The target is JO225_15270, a protein of the UPF0235 family.

Target sequence: MTSRLEVLAKPGARAPGIIRRGDAVVVAVRERAVEGRANDALVRAVADWLGLAPSRVTLIRGESARRKLLMVDGIDEAELRARVAALREG

Starting binder, a nanobody (VHH): DVQLVESGGGVVQPGGSLRLSCVASGYTFSDFDFGWYRQAPGKEREKVAHITSTGSANYADSAKGRFTISRDESKNTVYLQMNSLRPEDTAAYYCRAFLYTRLRAYWGQGTLVTVSS

Predicted structure:
């Protein structure tokens, strides 16, 4: 089962985390946006959040943008929505 | 530091029940999502059940209708009630916690469940 997840990337953050800001999922990673490091860290963070192997989370759009679209394999849309709803507002 | 201690595994006959417990310590319990995972010999570790910080539960197809995940904030404990156990449920069962504010997954050492006649 595959689902899509749009995230806002926050590279080079002092405090990493995944939070909700309104309707947006914000993924803050310590890695800077250099040589794909932030993107790799973001994919790993989302996979860890969702309890999936990293290979099940793929960046499909927004490689150079803050707004990124991920494909998530192993979680249906209803479960993904529930997990997003459980994120703390920040 | 975060610690997860599982208990409740054992040997049961097919059709039997077990309740697994995972006691969490070292951080605020309400900040975690939890999951139960299992790994049979020669197989990849797989999700069995997941419960969000707000109490929403989700299950793998193999567990639906037979297993129930729950959390008790007063005891800092996550449970997996396993009913109608089958030989294919034989595995090491692991508690997993995810902490959003550190982007970290934590794992227990596991508890063994054996279902055999």
């Amino acid at each position: 089962m595959t689902s899509r997840l749009e995230v806002l990337a926050k590279p080079g953050a002092r405090a990493p985390g995944i939070i909700r800001r309104g309707d947006a999922v914000v993924v803050a990673v310590r890695e800077r946006a250099v040589e794909g490091r932030a993107n790799d860290a973001l994919v790993r963070a989302v996979a860890d959040w969702l309890g999936l192997a990293p290979s099940r989370v793929t960046l499909i759009r927004g490689e150079s943008a803050r707004r990124k679209l991920l494909m998530v394999d192993g979680i249906d849309e209803a479960e993904l929505r529930a997990r997003v709803a459980a994120l703390r507002e920040g | 530091d975060v610690q997860l201690v599982e208990s409740g595994g054992g040997v049961v006959q097919p059709g039997g029940s077990l309740r697994l417990s995972c006691v969490a310590s070292g951080y605020t319990f309400s900040d975690f999502d939890f999951g139960w995972y299992r790994q049979a010999p020669g197989k990849e570790r797989e999700k069995v059940a997941h419960i969000t910080s707000t109490g929403s539960a989700n299950y793998a197809d193999s567990a639906k209708g037979r297993f129930t995940i729950s959390r008790d904030e007063s005891k800092n404990t996550v449970y997996l009630q396993m009913n109608s156990l089958r030989p294919e449920d034989t595995a090491a069962y692991y508690c997993r916690a995810f902490l959003y504010t550190r982007l970290r997954a934590y794992w227990g050492q596991g508890t063994l469940v054996t279902v055999s006649s």

The site on the target includes a loop and strand at Pro16 to Ile18, a helix bearing Ala45, Asp48 and Trp49, and another bearing Glu79, Arg83 and Ala86, followed by loop residues Leu87 and Arg88. Numbering runs sequentially along each chain, not by an antibody scheme.

All structures and binding effects here are computed, not measured. Each variant adds one mutation to the reference, the best design so far.

## Variant 1: F98K

Problem: Binder Phe98, in CDR3, rests against target Asp48 and Trp49. Does F98K change the binder's hold?

Solution: Yes, the predicted hold is far weaker. No reliable pose emerges, probably because charged lysine is a poor substitute for a ring beside tryptophan. The starting design remains the reference.

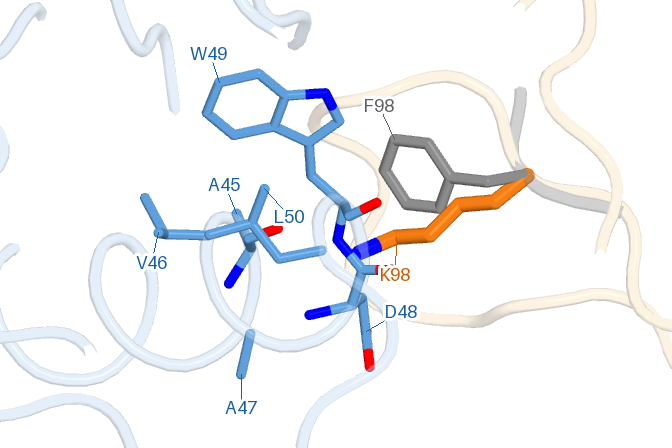
F98K overlaid on the earlier pose near target Asp48 and Trp49, with the old side chain gray, the new orange and target residues blue. These views use one predicted model apiece and draw its polar contacts as dashes; the discussion ignores those that don't recur across predictions.

## Variant 2: F32L

Problem: Binder Phe32, in CDR1, makes no lasting target contact. Predict how F32L affects complex formation.

Solution: Complex formation is predicted to be favored, and F32L joins the reference. The smaller leucine has no consistent partner either, so contacts do not explain the gain.

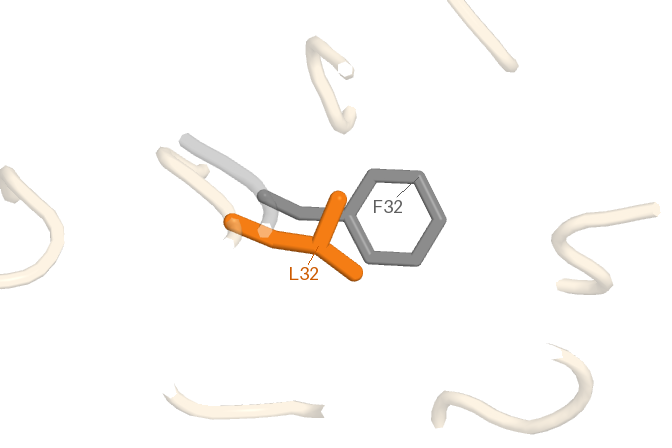
F32L, with no target residue close enough to draw.

## Variant 3: T52Q

Problem: Binder Thr52, in CDR2, sits against target Ala86. Is binding increased, decreased or unchanged by T52Q?

Solution: Predicted binding is about unchanged, so threonine stays. Glutamine reaches target Arg83 as well as Ala86, but binder Tyr100 loses its backbone hydrogen bond to target Ile18. These effects may cancel.

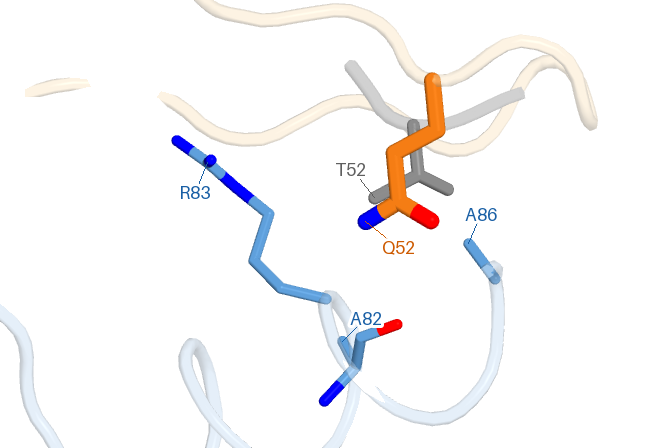
T52Q beside target Ala82, Arg83 and Ala86.

## Variant 4: R102A

Problem: Binder Arg102, in CDR3, grazes target Pro16. Can you tell whether R102A damages the interface?

Solution: Yes, binding is expected to suffer, and arginine stays. Alanine brushes target Pro16 and Gly17, while binder Arg96 gains a salt bridge to target Asp48. These contacts leave the loss unexplained.

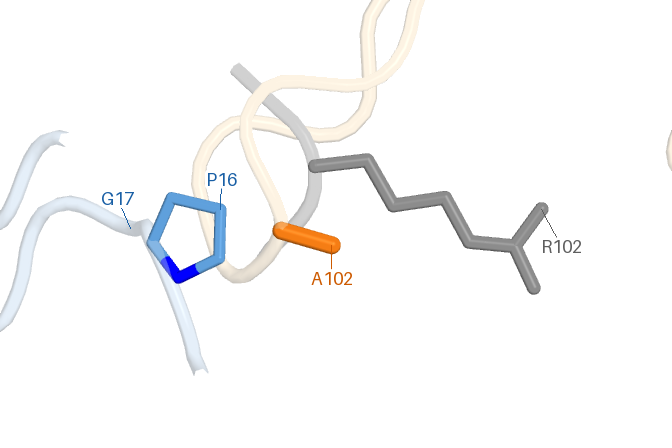
R102A near target Pro16 and Gly17.

## Variant 5: L99N

Problem: Binder Leu99, in CDR3, has no regular partner on the target. If your budget covers only improvements, does L99N qualify?

Solution: It qualifies: predicted binding rises greatly, and L99N joins the reference. Asparagine also lacks lasting target contacts. A polar side chain may suit the loop's shape or exposure, but that is conjecture.

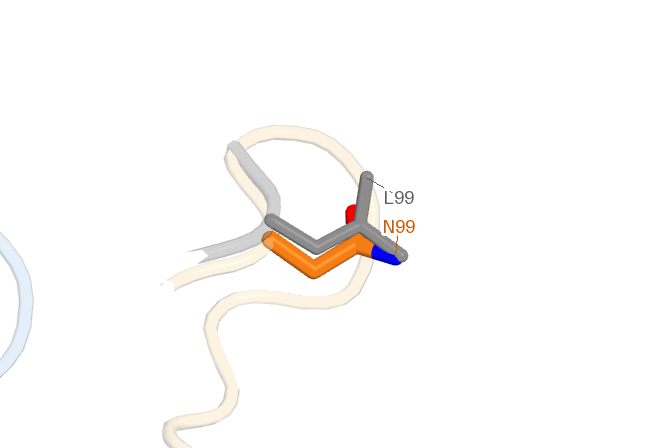
L99N, with no target residue within drawing range.

## Variant 6: T52L

Problem: Binder Thr52 still lies against target Ala86. Does binding go down after T52L?

Solution: Yes, predicted binding falls, and the reference stands. Leucine contacts target Ala82, Arg83 and Ala86, and binder His50 gains contact and a hydrogen bond with target Glu79. The added contacts do not explain the decline; perhaps leucine shifts how CDR2 meets the helix.

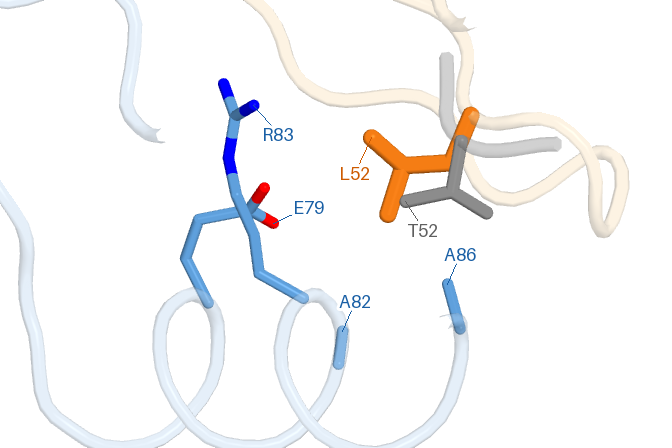
T52L beside target Glu79, Ala82, Arg83 and Ala86.

## Variant 7: F98I

Problem: The ring of binder Phe98 meets target Asp48 and Trp49. With F98I, does the binder hold on any differently?

Solution: Yes, it is predicted to lose much of its hold, so phenylalanine stays. The variant cannot be placed reliably. Isoleucine is hydrophobic but short and branched, suggesting that shape matters here.

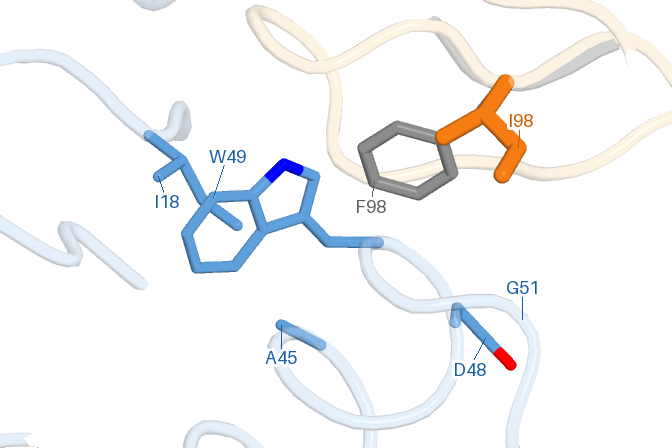
F98I overlaid on the earlier pose near target Ile18, Asp48 and Trp49.

## Variant 8: R96L

Problem: Binder Arg96, in CDR3, hydrogen-bonds to the backbone of target Asp48. Predict the effect of R96L on complex formation.

Solution: Complex formation is predicted to be strongly disfavored, and arginine stays. No dependable pose appears. Leucine's side chain cannot donate a hydrogen bond and has no positive charge to complement the aspartate, which likely removes an anchor.

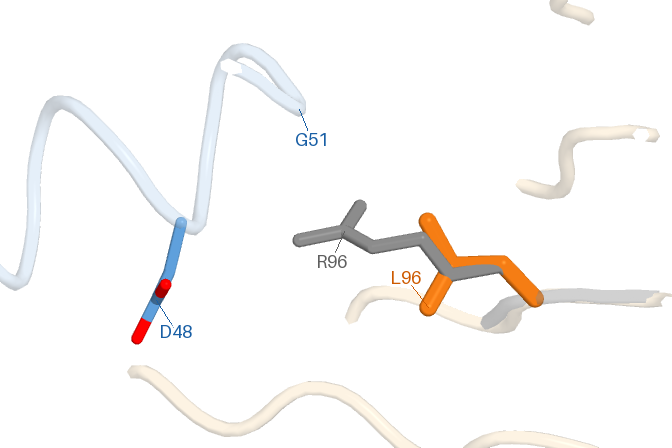
R96L overlaid on the earlier pose near target Asp48 and Gly51.

## Variant 9: D33L

Problem: Binder Asp33, in CDR1, lightly brushes target Trp49. Classify binding after D33L as increased, decreased or unchanged.

Solution: Computed binding is sharply decreased, so aspartate stays. Leucine only grazes target Trp49 and Arg83. Binder His50 loses its hydrogen bond to target Arg83, and binder Thr54 loses its contact with target Ala86. The acidic side chain may help position that arginine beside CDR2.

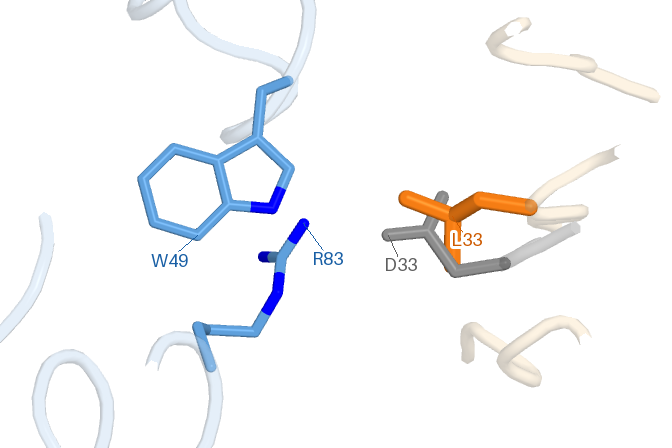
D33L near target Trp49 and Arg83.

## Variant 10: F98Y

Problem: Binder Phe98 leans on target Asp48 and Trp49. Does adding a hydroxyl through F98Y harm the interface?

Solution: Yes, modelled binding suffers, and the reference stands. Tyrosine keeps both contacts, and binder Thr52 gains one with target Arg83. The ring seems to preserve the fit, while the hydroxyl may be awkward to bury.

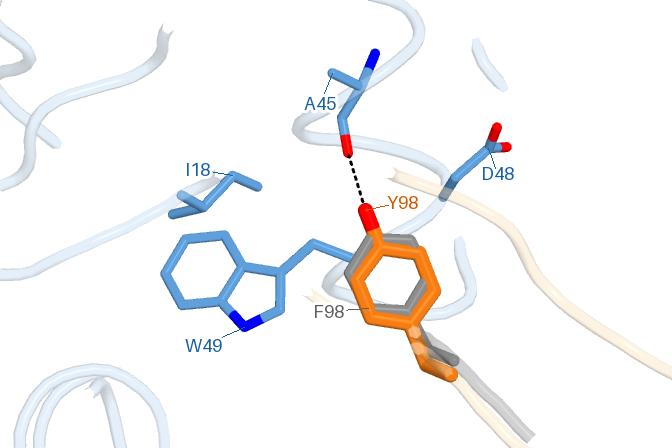
F98Y among target Ile18, Ala45, Asp48 and Trp49.

## Variant 11: A105V

Problem: Binder Ala105, in CDR3, makes no persistent target contact. If only improvements are worth paying for, does A105V qualify?

Solution: It does: predicted binding goes up, and A105V joins the reference. Valine rests against target Asp48, its extra methyl groups probably spanning a gap that alanine leaves open.

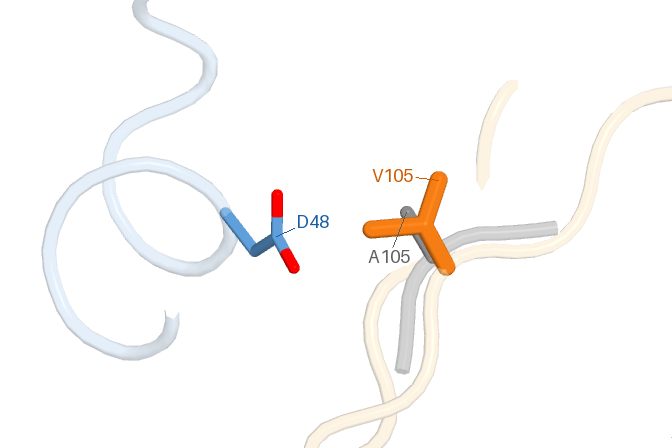
A105V beside target Asp48.

## Variant 12: D33L

Problem: With Val105 in the binder, its Asp33 still skims target Trp49. Does D33L lower binding in this setting?

Solution: Yes, predicted binding drops steeply again, and aspartate stays. Leucine now sits more fully against target Trp49, but binder His50 and Thr54 lose the same interactions with target Arg83 and Ala86. The hydrophobic contact apparently cannot repay that disruption.

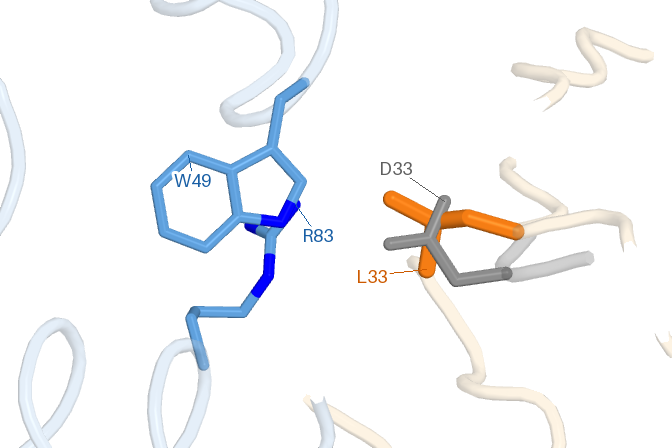
D33L beside target Trp49 and Arg83.

## Variant 13: T28S

Problem: Binder Thr28, in CDR1, has no sustained target contact. Does T28S alter the binder's hold?

Solution: Not really; the predicted hold is much the same, and threonine stays. Serine also lacks a lasting partner, which may explain the tolerance. Binder Tyr37 gains a hydrogen bond to the backbone of target Gly51, without evident benefit.

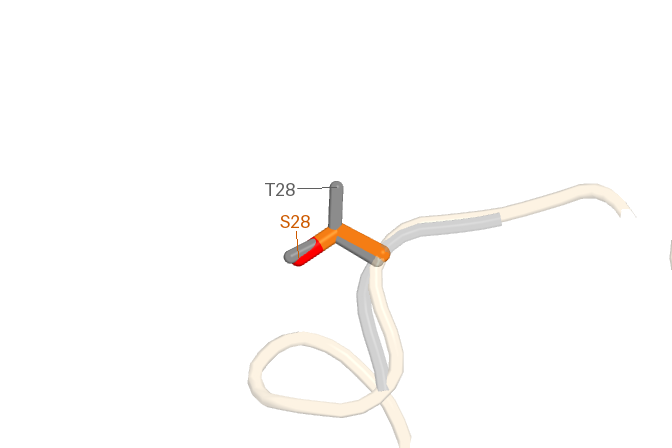
T28S, with no target residue near enough to show.

## Variant 14: S53Y

Problem: Binder Ser53, in CDR2, hydrogen-bonds to the backbone of target Ala86. Predict what S53Y does to complex formation.

Solution: Complex formation is predicted to be heavily disfavored, so serine stays. No convincing pose forms, possibly because the bulky ring cannot fit at the end of the target helix.

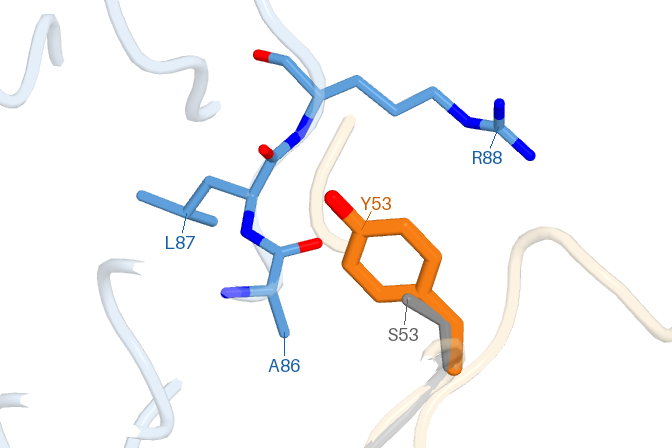
S53Y overlaid on the earlier pose near target Ala86, Leu87 and Arg88.

## Variant 15: S53L

Problem: S53L removes the binder hydroxyl that bonds to target Ala86. Is binding increased, decreased or unchanged?

Solution: Computed binding is roughly unchanged, and the reference stands. Leucine loses the bond and just brushes target Ala86 and Arg88. The bond thus seems dispensable, pointing to bulk or rigidity as tyrosine's problem.

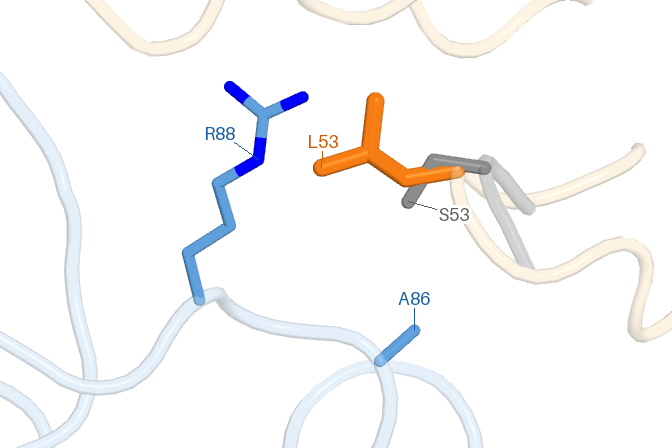
S53L near target Ala86 and Arg88.

## Variant 16: F98M

Problem: Binder Phe98 now nestles against target Ile18, Asp48 and Trp49. Would you say F98M damages the interface?

Solution: Yes, binding is expected to suffer badly, and phenylalanine stays. Methionine retains target Asp48 and Trp49 but loses Ile18. Its flexible chain probably cannot fill the space as a flat ring does.

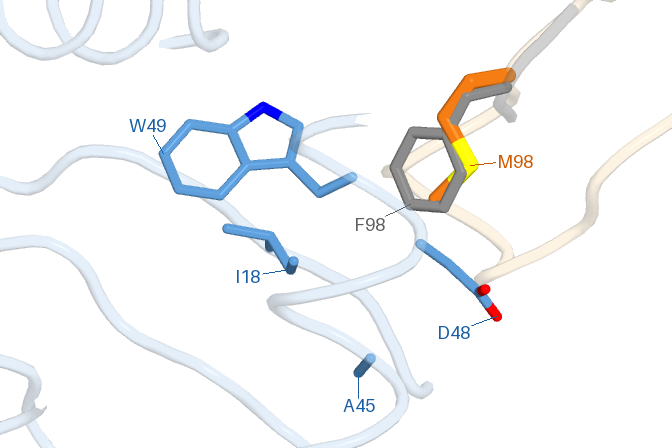
F98M among target Ile18, Ala45, Asp48 and Trp49.

## Variant 17: D31E

Problem: Binder Asp31, in CDR1, forms a salt bridge with target Arg88. Does D31E earn a place in a budget reserved for improvements?

Solution: It does not; predicted binding is about flat, so aspartate stays. Glutamate keeps the bridge and also lies against the arginine, suggesting that either acid's length will serve.

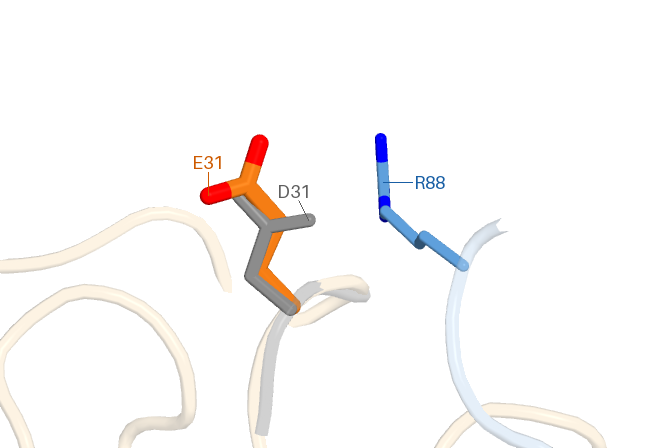
D31E beside target Arg88.

## What the target wants

The best design carries F32L, L99N and A105V. It is predicted to bind far better than the start, with a confidently modelled interface.

Final sequence: DVQLVESGGGVVQPGGSLRLSCVASGYTFSDLDFGWYRQAPGKEREKVAHITSTGSANYADSAKGRFTISRDESKNTVYLQMNSLRPEDTAAYYCRAFNYTRLRVYWGQGTLVTVSS

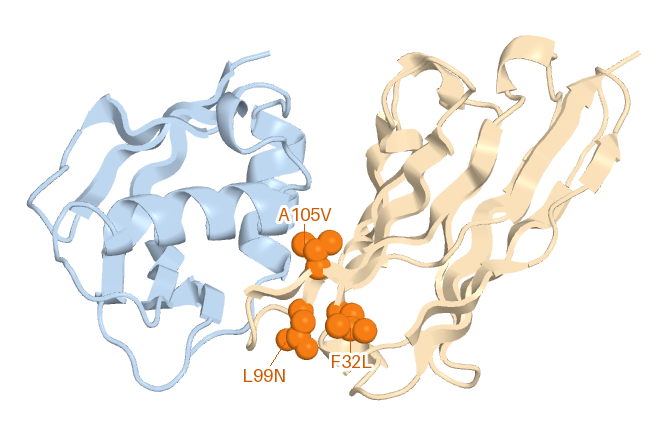
The final complex, with the target pale blue, the binder pale orange and side chains that differ from the start as orange spheres.

In CDR3, the predictions favor phenylalanine at binder position 98, against target Ile18, Asp48 and Trp49. Tyrosine carries a cost, and lysine, isoleucine and methionine a much larger one. They also favor binder Arg96 bonding to the backbone of target Asp48, with hydrophobic Val105 against the same residue.

Along the other helix, they favor binder Asp33, which may support the His50 and Thr54 contacts with target Arg83 and Ala86. Either acid at binder position 31 can pair with target Arg88. Polar threonine or glutamine suits binder position 52, where leucine is best avoided, and position 53 accepts serine or leucine but not tyrosine.

Other modelled contacts remain untested: binder Tyr100 with target Ile18, Trp49 and Leu87, binder Leu103 with target Pro16 to Ile18 and Ala45, and binder Lys47 and Asn58 with target Glu79.

Finally, the predictions favor binder Leu32, Asn99 and Arg102 despite little or no target contact, so loop residues deserve attention even when they have no obvious partner.